Side-chain changes in a minibinder against a Paramecium OTU domain-containing protein

The binder covers a mostly helical surface of an OTU domain-containing protein from Paramecium, where nonpolar side chains lie among acidic residues, amides and polar loops. The target sequence may represent a single domain of the protein.

Target: MIDVKGDGNCLFRCVALALQGTQNTHHDFRLMCANIIQENQTLFKDKIHQGMLKQYDPQKDVFQQYVQQVQNGQIMGGLIELQALSLGLNVEFNVEGIGNKLLDIGLSHNPKKQIELCRIKNDKYKDGHYMFKKIHKIKKKK

Starting design, a 66-residue minibinder: MEEDDEKYRREVRRIMRPAVIMRRNGDDDPKKLKKMIKKLEKIAKKVSPHFRKFVKNLIKVIKDFQ

Computed backbone of the complex, before any changes:
């Protein structure tokens, strides 16, 4: 299991590490993620509500604020972002939490690779932290 | 060169839109995928080494659709 910088970009650093062997391209994965959410509102709009915003302006659309806050780094990233990334990168995510909770996350039809992550929450990472476990090919087509 | 990267980031997002739709629906189009790869390969030659690594990863992703 490989840890990544705990600067609010951990999910995207894990994805960059998994696919490119470096955390340094994490910002491009974040921008791609935000764009996918923006362009696929029918998939994501009903999953997004004002309570998920870091800053809420009641005069502006909640969905657009969410996309902007993902894009600008205010939102660290979670389920919605993993779903968006699965579409853009043709991957499935497997996320393990403390206590053997396993979640398969993906919206891509017939993904070719699985990225395994671990999510922890503790005194240091009160809002959660992602770490990279491994990436492997999915051998079956469906 | 980094200012040019931002122009190409927008172009890459535009190119990738059909790939996302194909993955969402499971309706891959080999001719569109091949065309997208050619466009991304041209962009990869014009961008900084940092962004090129990201673009090359996207090319690999699209090739794996097949």
């Amino acid at each position: 299991m490989i840890d990544v910088k705990g600067d609010g970009n951990c999910l995207f650093r894990c994805v960059a590490l998994a696919l490119q062997g470096t955390q340094n391209t994490h910002h491009d994965f974040r921008l791609m993620c935000a764009n996918i959410i923006q362009e696929n509102q029918t998939l994501f709009k009903d999953k997004i509500h004002q309570g998920m915003l870091k800053q809420y302006d009641p005069q502006k659309d909640v969905f657009q604020q969410y996309v902007q806050q993902v894009q600008n780094g205010q939102i660290m990233g979670g389920l919605i972002e993993l779903q968006a990334l699965s579409l853009g990168l043709n991957v499935e995510f497997n996320v393990e939490g403390i206590g053997n909770k396993l979640l398969d996350i993906g919206l891509s039809h017939n993904p070719k690779k699985q990225i395994e992550l671990c999510r922890i929450k503790n005194d240091k990472y009160k809002d959660g932290h992602y770490m990279f476990k491994k990436i492997h090919k999915i051998k079956k087509k469906k | 060169m980094e200012e040019d990267d931002e122009k190409y980031r927008r172009e890459v997002r535009r190119i990738m839109r059909p790939a996302v739709i194909m993955r969402r629906n499971g309706d891959d189009d080999p001719k569109k995928l091949k065309k997208m790869i050619k466009k991304l390969e041209k962009i990869a030659k014009k961008v900084s080494p940092h962004f090129r690594k990201f673009v090359k990863n996207l090319i690999k992703v699209i090739k794996d659709f097949q």

The binder meets this surface with helices 1 and 3. All structures and binding effects described here are computed, and none comes from experiment. Each mutant is made from, and compared with, the best design so far, called the template.

1. V20->T, R23->E, H50->Y and D64->H together give a large predicted loss. In the template, V20 rests against target I36 and L87, R23 hydrogen-bonds to target N90 and H109, H50 lies against target N24 and T25, and D64 pairs with target K113. The mutant cannot be placed reliably, so its contacts are unknown and no single change can be blamed.

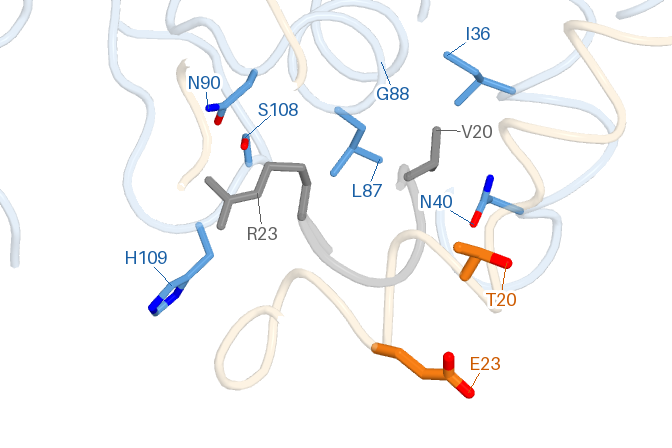
R23->E and V20->T overlaid on the template's pose near target I36, L87, N90 and H109, with old side chains gray, new ones orange and target residues blue. Throughout, dashed lines are the polar contacts of just the one model drawn; the discussion ignores those that don't recur across predictions.

2. With R24->V, F54->M, N57->V and D64->A, computed binding goes down sharply. The changes remove an arginine that hydrogen-bonds to target N40 and T42, a ring covering target D28, F29 and M32, an amide beside target Q20, and the charge partner of target K113. No dependable pose emerges, perhaps because both helices give up contacts at once.

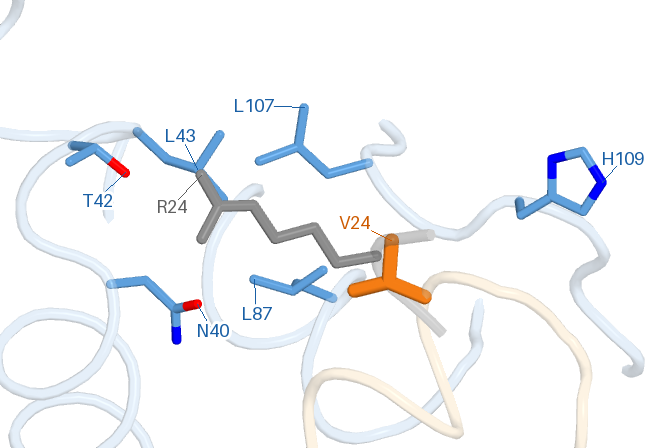
R24->V near target N40, T42 and L43.

3. The mutant carrying R17->W, R23->L, R24->N and F65->W comes out far behind in the prediction. It gives up three helix 1 arginines, including R17, which forms a salt bridge with target E39, and enlarges the ring beside target N90. Lost polar bonds or added bulk could be responsible, but the mutant's placement is too uncertain to tell.

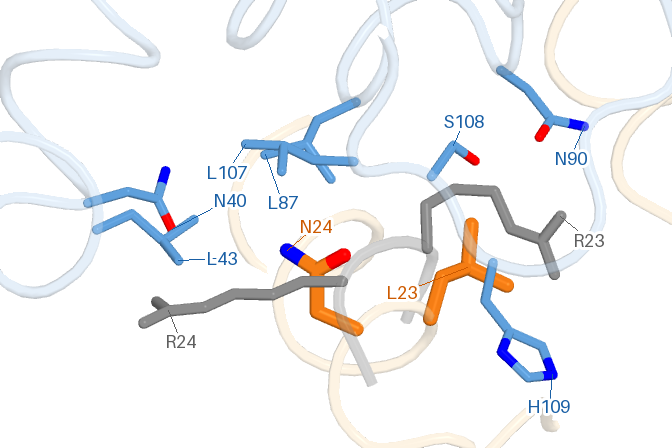
R24->N and R23->L overlaid on the template's pose near target N40, L43, N90 and H109.

4. A large predicted loss follows V20->R, F54->R and V61->A. The template residues all touch nonpolar target side chains: I36 and L87 for V20, F29 and M32 for F54, and L89 for V61. The mutant has no reliable pose. Burying two charges while shortening a third side chain is a plausible cause.

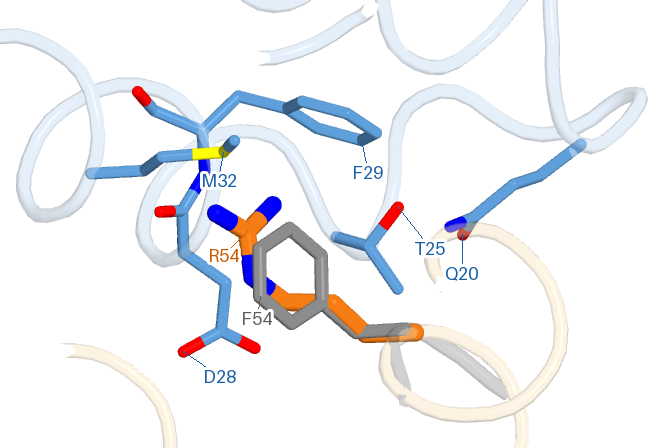
F54->R overlaid on the template's pose near target D28, F29 and M32.

5. With H50->D alone, computed binding goes up. The helix 3 histidine lies against target N24 and T25, whereas the smaller aspartate only grazes them, and a backbone hydrogen bond appears between binder K53 and target Q20. A short polar side chain may let the helix settle better beside this loop, though the contacts explain the gain only partly. This mutant becomes the template.

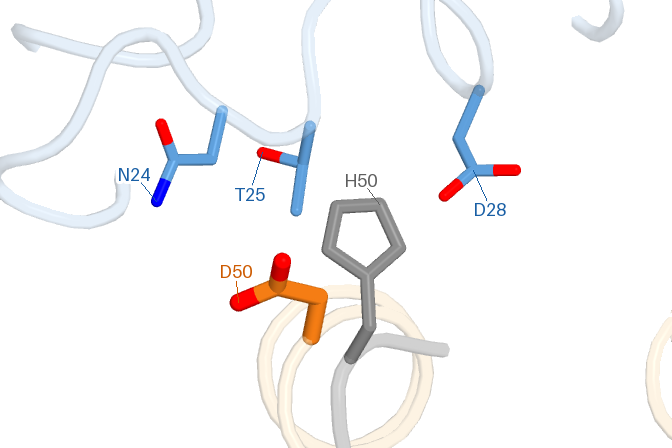
H50->D near target N24, T25 and D28.

6. R13->F, M16->F, R24->Y and K53->M bring a large predicted gain. Where R13 touches target N35, F13 also covers L31 and M32, and F16 firms up a marginal contact with target G88. Y24 gives up hydrogen bonds to target N40 and T42 but lies against L43 and L87. M53 keeps the backbone bond and adds packing with target Q20 and T22, while binder R9 now reaches target L31. Broader nonpolar coverage probably helps, although no change is isolated. All four are carried forward.

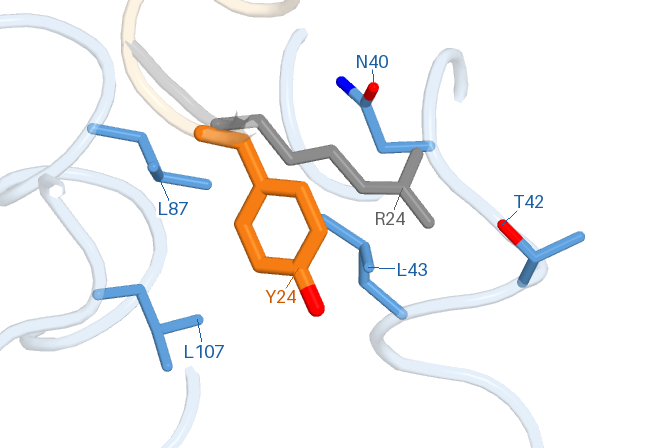
R24->Y near target N40, T42, L43 and L87.

7. The combination V20->L, I21->R and Y24->R comes out ahead in the prediction. The pose shifts, and position 20 moves from target I36 and L87 to N35, I36 and E39. R21, replacing an isoleucine that hardly reaches the target, forms a salt bridge with target E39, as does the restored R24. Binder R17 trades its own bridge for a hydrogen bond to target N35, and F16 moves from target G88 onto M32 and I36. Helix 1 thus appears well matched to both the nonpolar patch and the neighboring acid. This mutant is the new template.

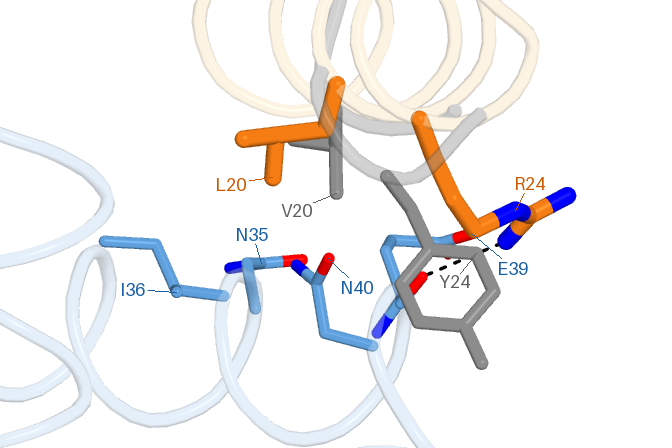
V20->L and Y24->R near target N35, I36, E39 and N40, with the earlier binder overlaid on the new pose.

8. K7->R, K35->R and N57->V leave computed binding about level. Binder positions 7 and 35, in helices 1 and 2, make no lasting target contact with either side chain. V57 sits more closely against target Q20 and F29 than the asparagine does, without evident benefit, and the template is kept.

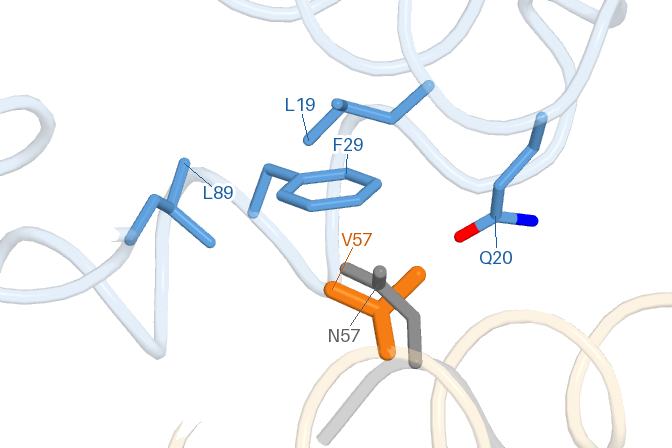
N57->V near target L19, Q20, F29 and L89.

9. F16->V by itself causes a large predicted loss. The ring spans target M32, N35 and I36, whereas valine reaches only M32. Binder L20 also loses its packing on target N35, I36 and E39, and new contacts elsewhere do not compensate. A large side chain here seems to seat this stretch of helix 1.

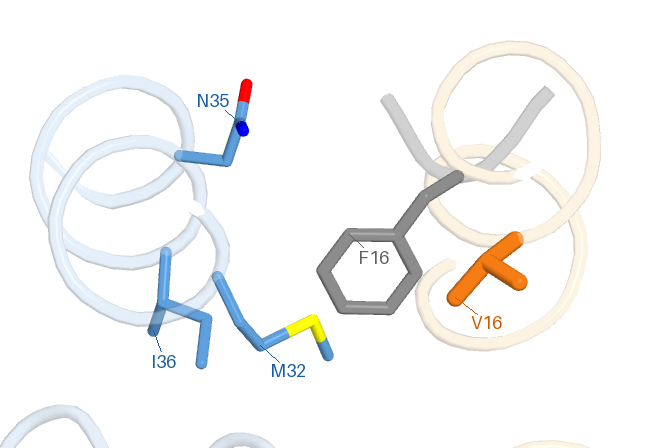
F16->V near target M32, N35 and I36.

10. Computed binding goes down steeply with F13->R, D50->H, L58->V and V61->L. The two reversions remove a ring from target L31 and M32 and an aspartate that, in this template, hydrogen-bonds to target N24. The other changes reshape the side chains facing target M32 and L89. Their separate effects are unknown, and the mutant has no trustworthy pose.

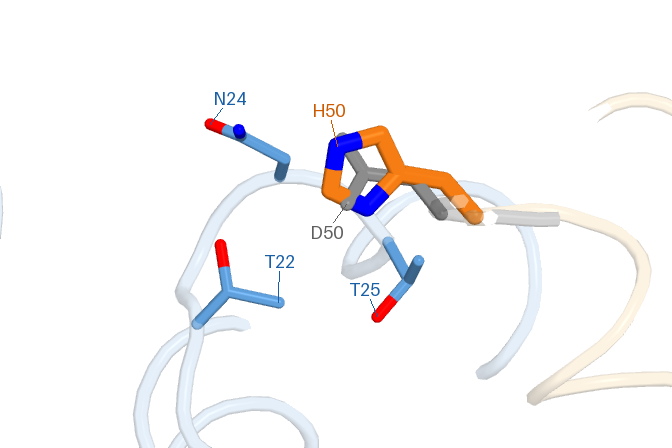
D50->H near target T22, N24 and T25.

11. L20->Q, R23->Q, R24->K and F65->L put the mutant behind in the prediction. Position 20 exchanges packing on target N35, I36 and E39 for a hydrogen bond to N40, and position 23 moves from target L87 to N90 and H109. K24 lies against target L43 and L87 instead of pairing with E39, while L65 makes no lasting contact. The new polar bonds apparently do not repay the lost packing and salt bridge.

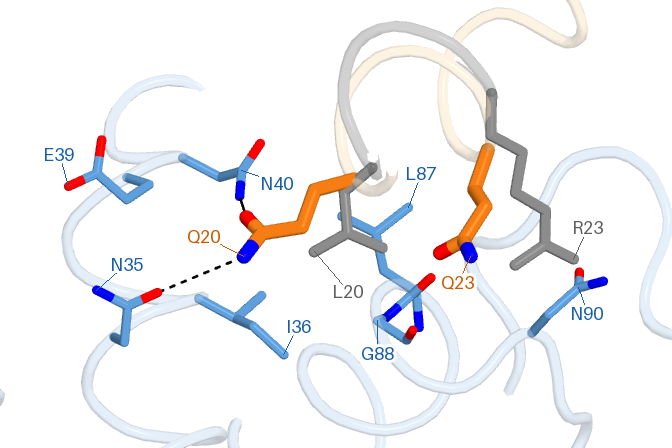
L20->Q and R23->Q near target I36, E39, N40, L87 and N90, with the template overlaid on the new pose.

12. The single change V61->E produces a large predicted loss. The glutamate still touches target L89 and adds a hydrogen bond to N90, but the pose shifts, parting binder F16 from target I36 and binder R17 from target N35. A carboxylate beside leucine probably costs more in lost hydration than the hydrogen bond returns.

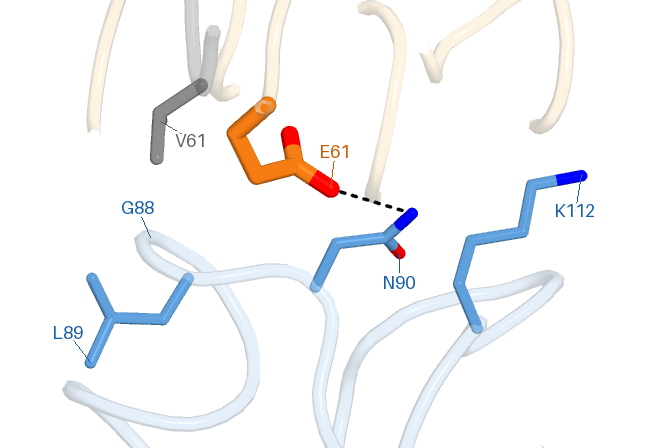
V61->E near target G88, L89, N90 and K112.

13. On its own, N57->V is essentially neutral in the prediction. As in mutant 8, valine turns glancing contacts with target Q20 and F29 into closer packing. The position appears to accept either residue, and the template retains asparagine.

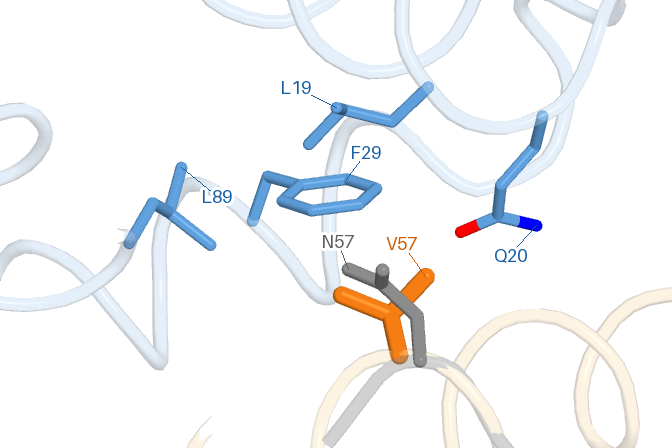
N57->V beside target L19, Q20, F29 and L89.

14. With R17->M, R24->H, D50->Q and F51->R, the mutant comes out far behind in the prediction. M17 spreads over target N35, I36 and E39 but loses the hydrogen bond to N35, and H24 touches target L87 instead of pairing with E39. Q50 meets target N24 without a hydrogen bond, and R51 scarcely reaches target D28, where the ring had rested. Binder F16 and L20 both leave target I36, so lost packing may compound the lost polar bonds.

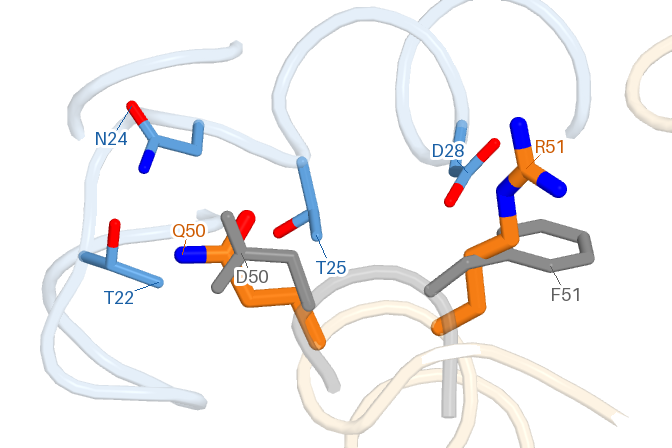
D50->Q and F51->R near target T22, N24, T25 and D28.

15. Computed binding holds roughly steady with R23->K, K35->R and K60->E. Lysine preserves the arginine's hydrogen bond to the backbone of target L87, suggesting that either donor can serve. Binder positions 35 and 60 have no persistent target contact before or after. The changes are not kept.

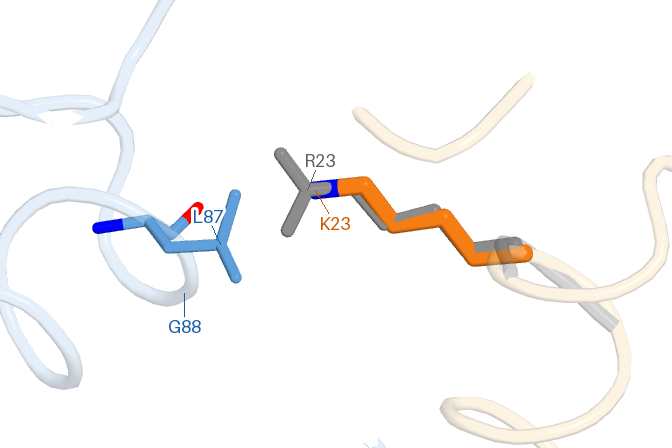
R23->K near target L87 and G88.

16. D28->N in the binder makes no appreciable difference to the prediction. This loop position has no stable contact with the target as either acid or amide, which probably explains why its charge matters little. The template stays as it is.

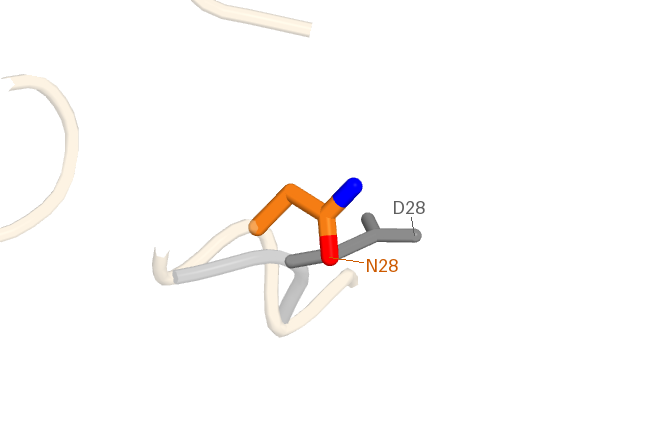
Binder D28->N, with no target residue near enough to draw.

17. R17->H, R23->K and R24->K lead to a large predicted loss. H17 keeps a hydrogen bond to target N35 and extends onto I36 and E39, while binder F16 and L20 lose target I36. K23 has no steady partner, and K24 bonds to the backbone of target L87 instead of pairing with E39. Because R23->K is tolerated in mutant 15, the changes at 17 and 24 are the likelier causes.

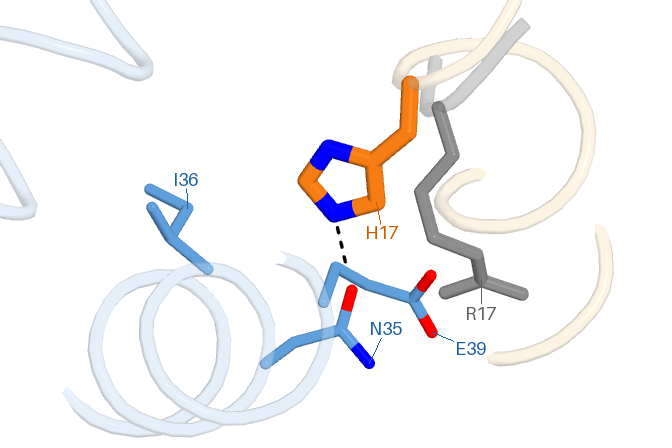
R17->H near target N35, I36 and E39, with the template overlaid on the new pose.

18. With L58->K, computed binding goes far down. The helix 3 leucine rests on target M32, and the lysine mutant cannot be positioned with confidence. The likely reason is that a charge is poorly accommodated against a methionine also surrounded by binder F13, F16 and F54.

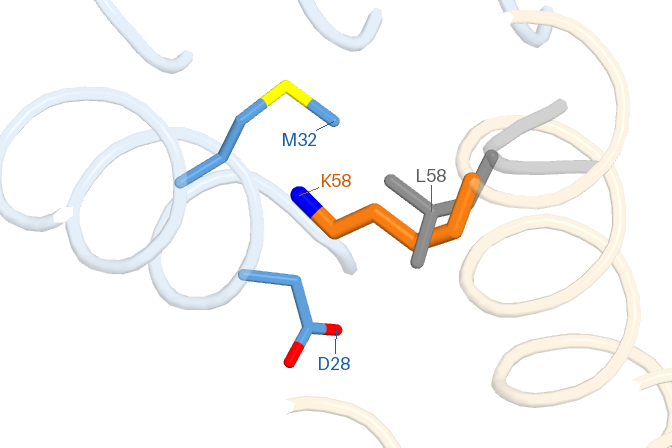
L58->K overlaid on the template's pose near target D28 and M32.

19. R9->Q, R17->H, R21->H and F51->K yield a predicted loss. Q9 replaces a salt bridge to target D28 with a hydrogen bond to its backbone, while K51 pairs with that acid in place of the ring's packing. In the shifted pose, H17 touches target E39 rather than N35, H21 loses the bridge to target E39, and binder F16 leaves target M32 and I36. The new charge pair seems insufficient to offset the disruption along helix 1.

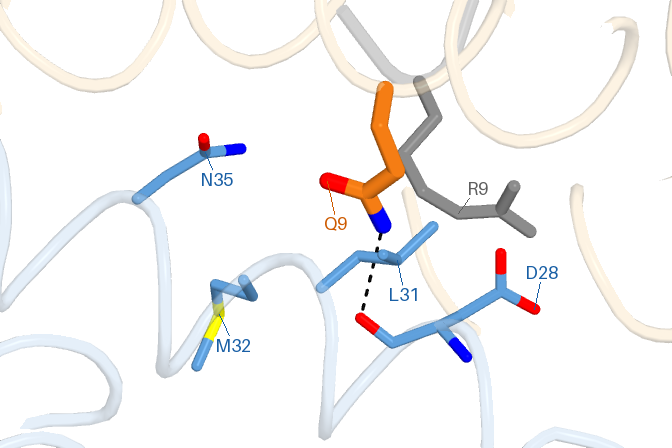
R9->Q near target D28, L31, M32 and N35, with the template overlaid on the new pose.

The best design overall is mutant 7, which is far ahead of the start in the prediction and has a confidently modelled interface. It carries R13->F, M16->F, V20->L, I21->R, H50->D and K53->M, with position 24 back at arginine.

Final design: MEEDDEKYRREVFRIFRPALRMRRNGDDDPKKLKKMIKKLEKIAKKVSPDFRMFVKNLIKVIKDFQ

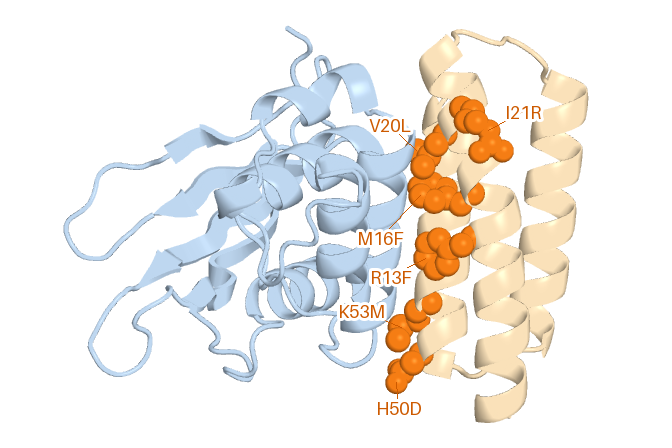
The final complex, with the target pale blue, the binder pale orange and side chains that differ from the start shown as orange spheres.

The predictions favor a nonpolar core around target M32, supplied by binder F13, F16, F54 and L58 and extended by L20 at target I36 and V61 at target L89. Single changes give the firmest evidence, supporting a large side chain at binder position 16, uncharged nonpolar ones at 58 and 61, and aspartate over histidine at 50, beside target N24.

Around this core, the favored design directs R9 to target D28, R17 to target N35, R21 and R24 to target E39, and a hydrogen-bond donor at 23 to the backbone of target L87. Binder F51 and M53 add packing at target D28 and Q20, respectively. These preferences come from combined changes and are less certain. The predictions argue against putting charge into the core, shrinking F16, or drawing helix 1 away from target I36 and E39, even when new polar bonds form in exchange.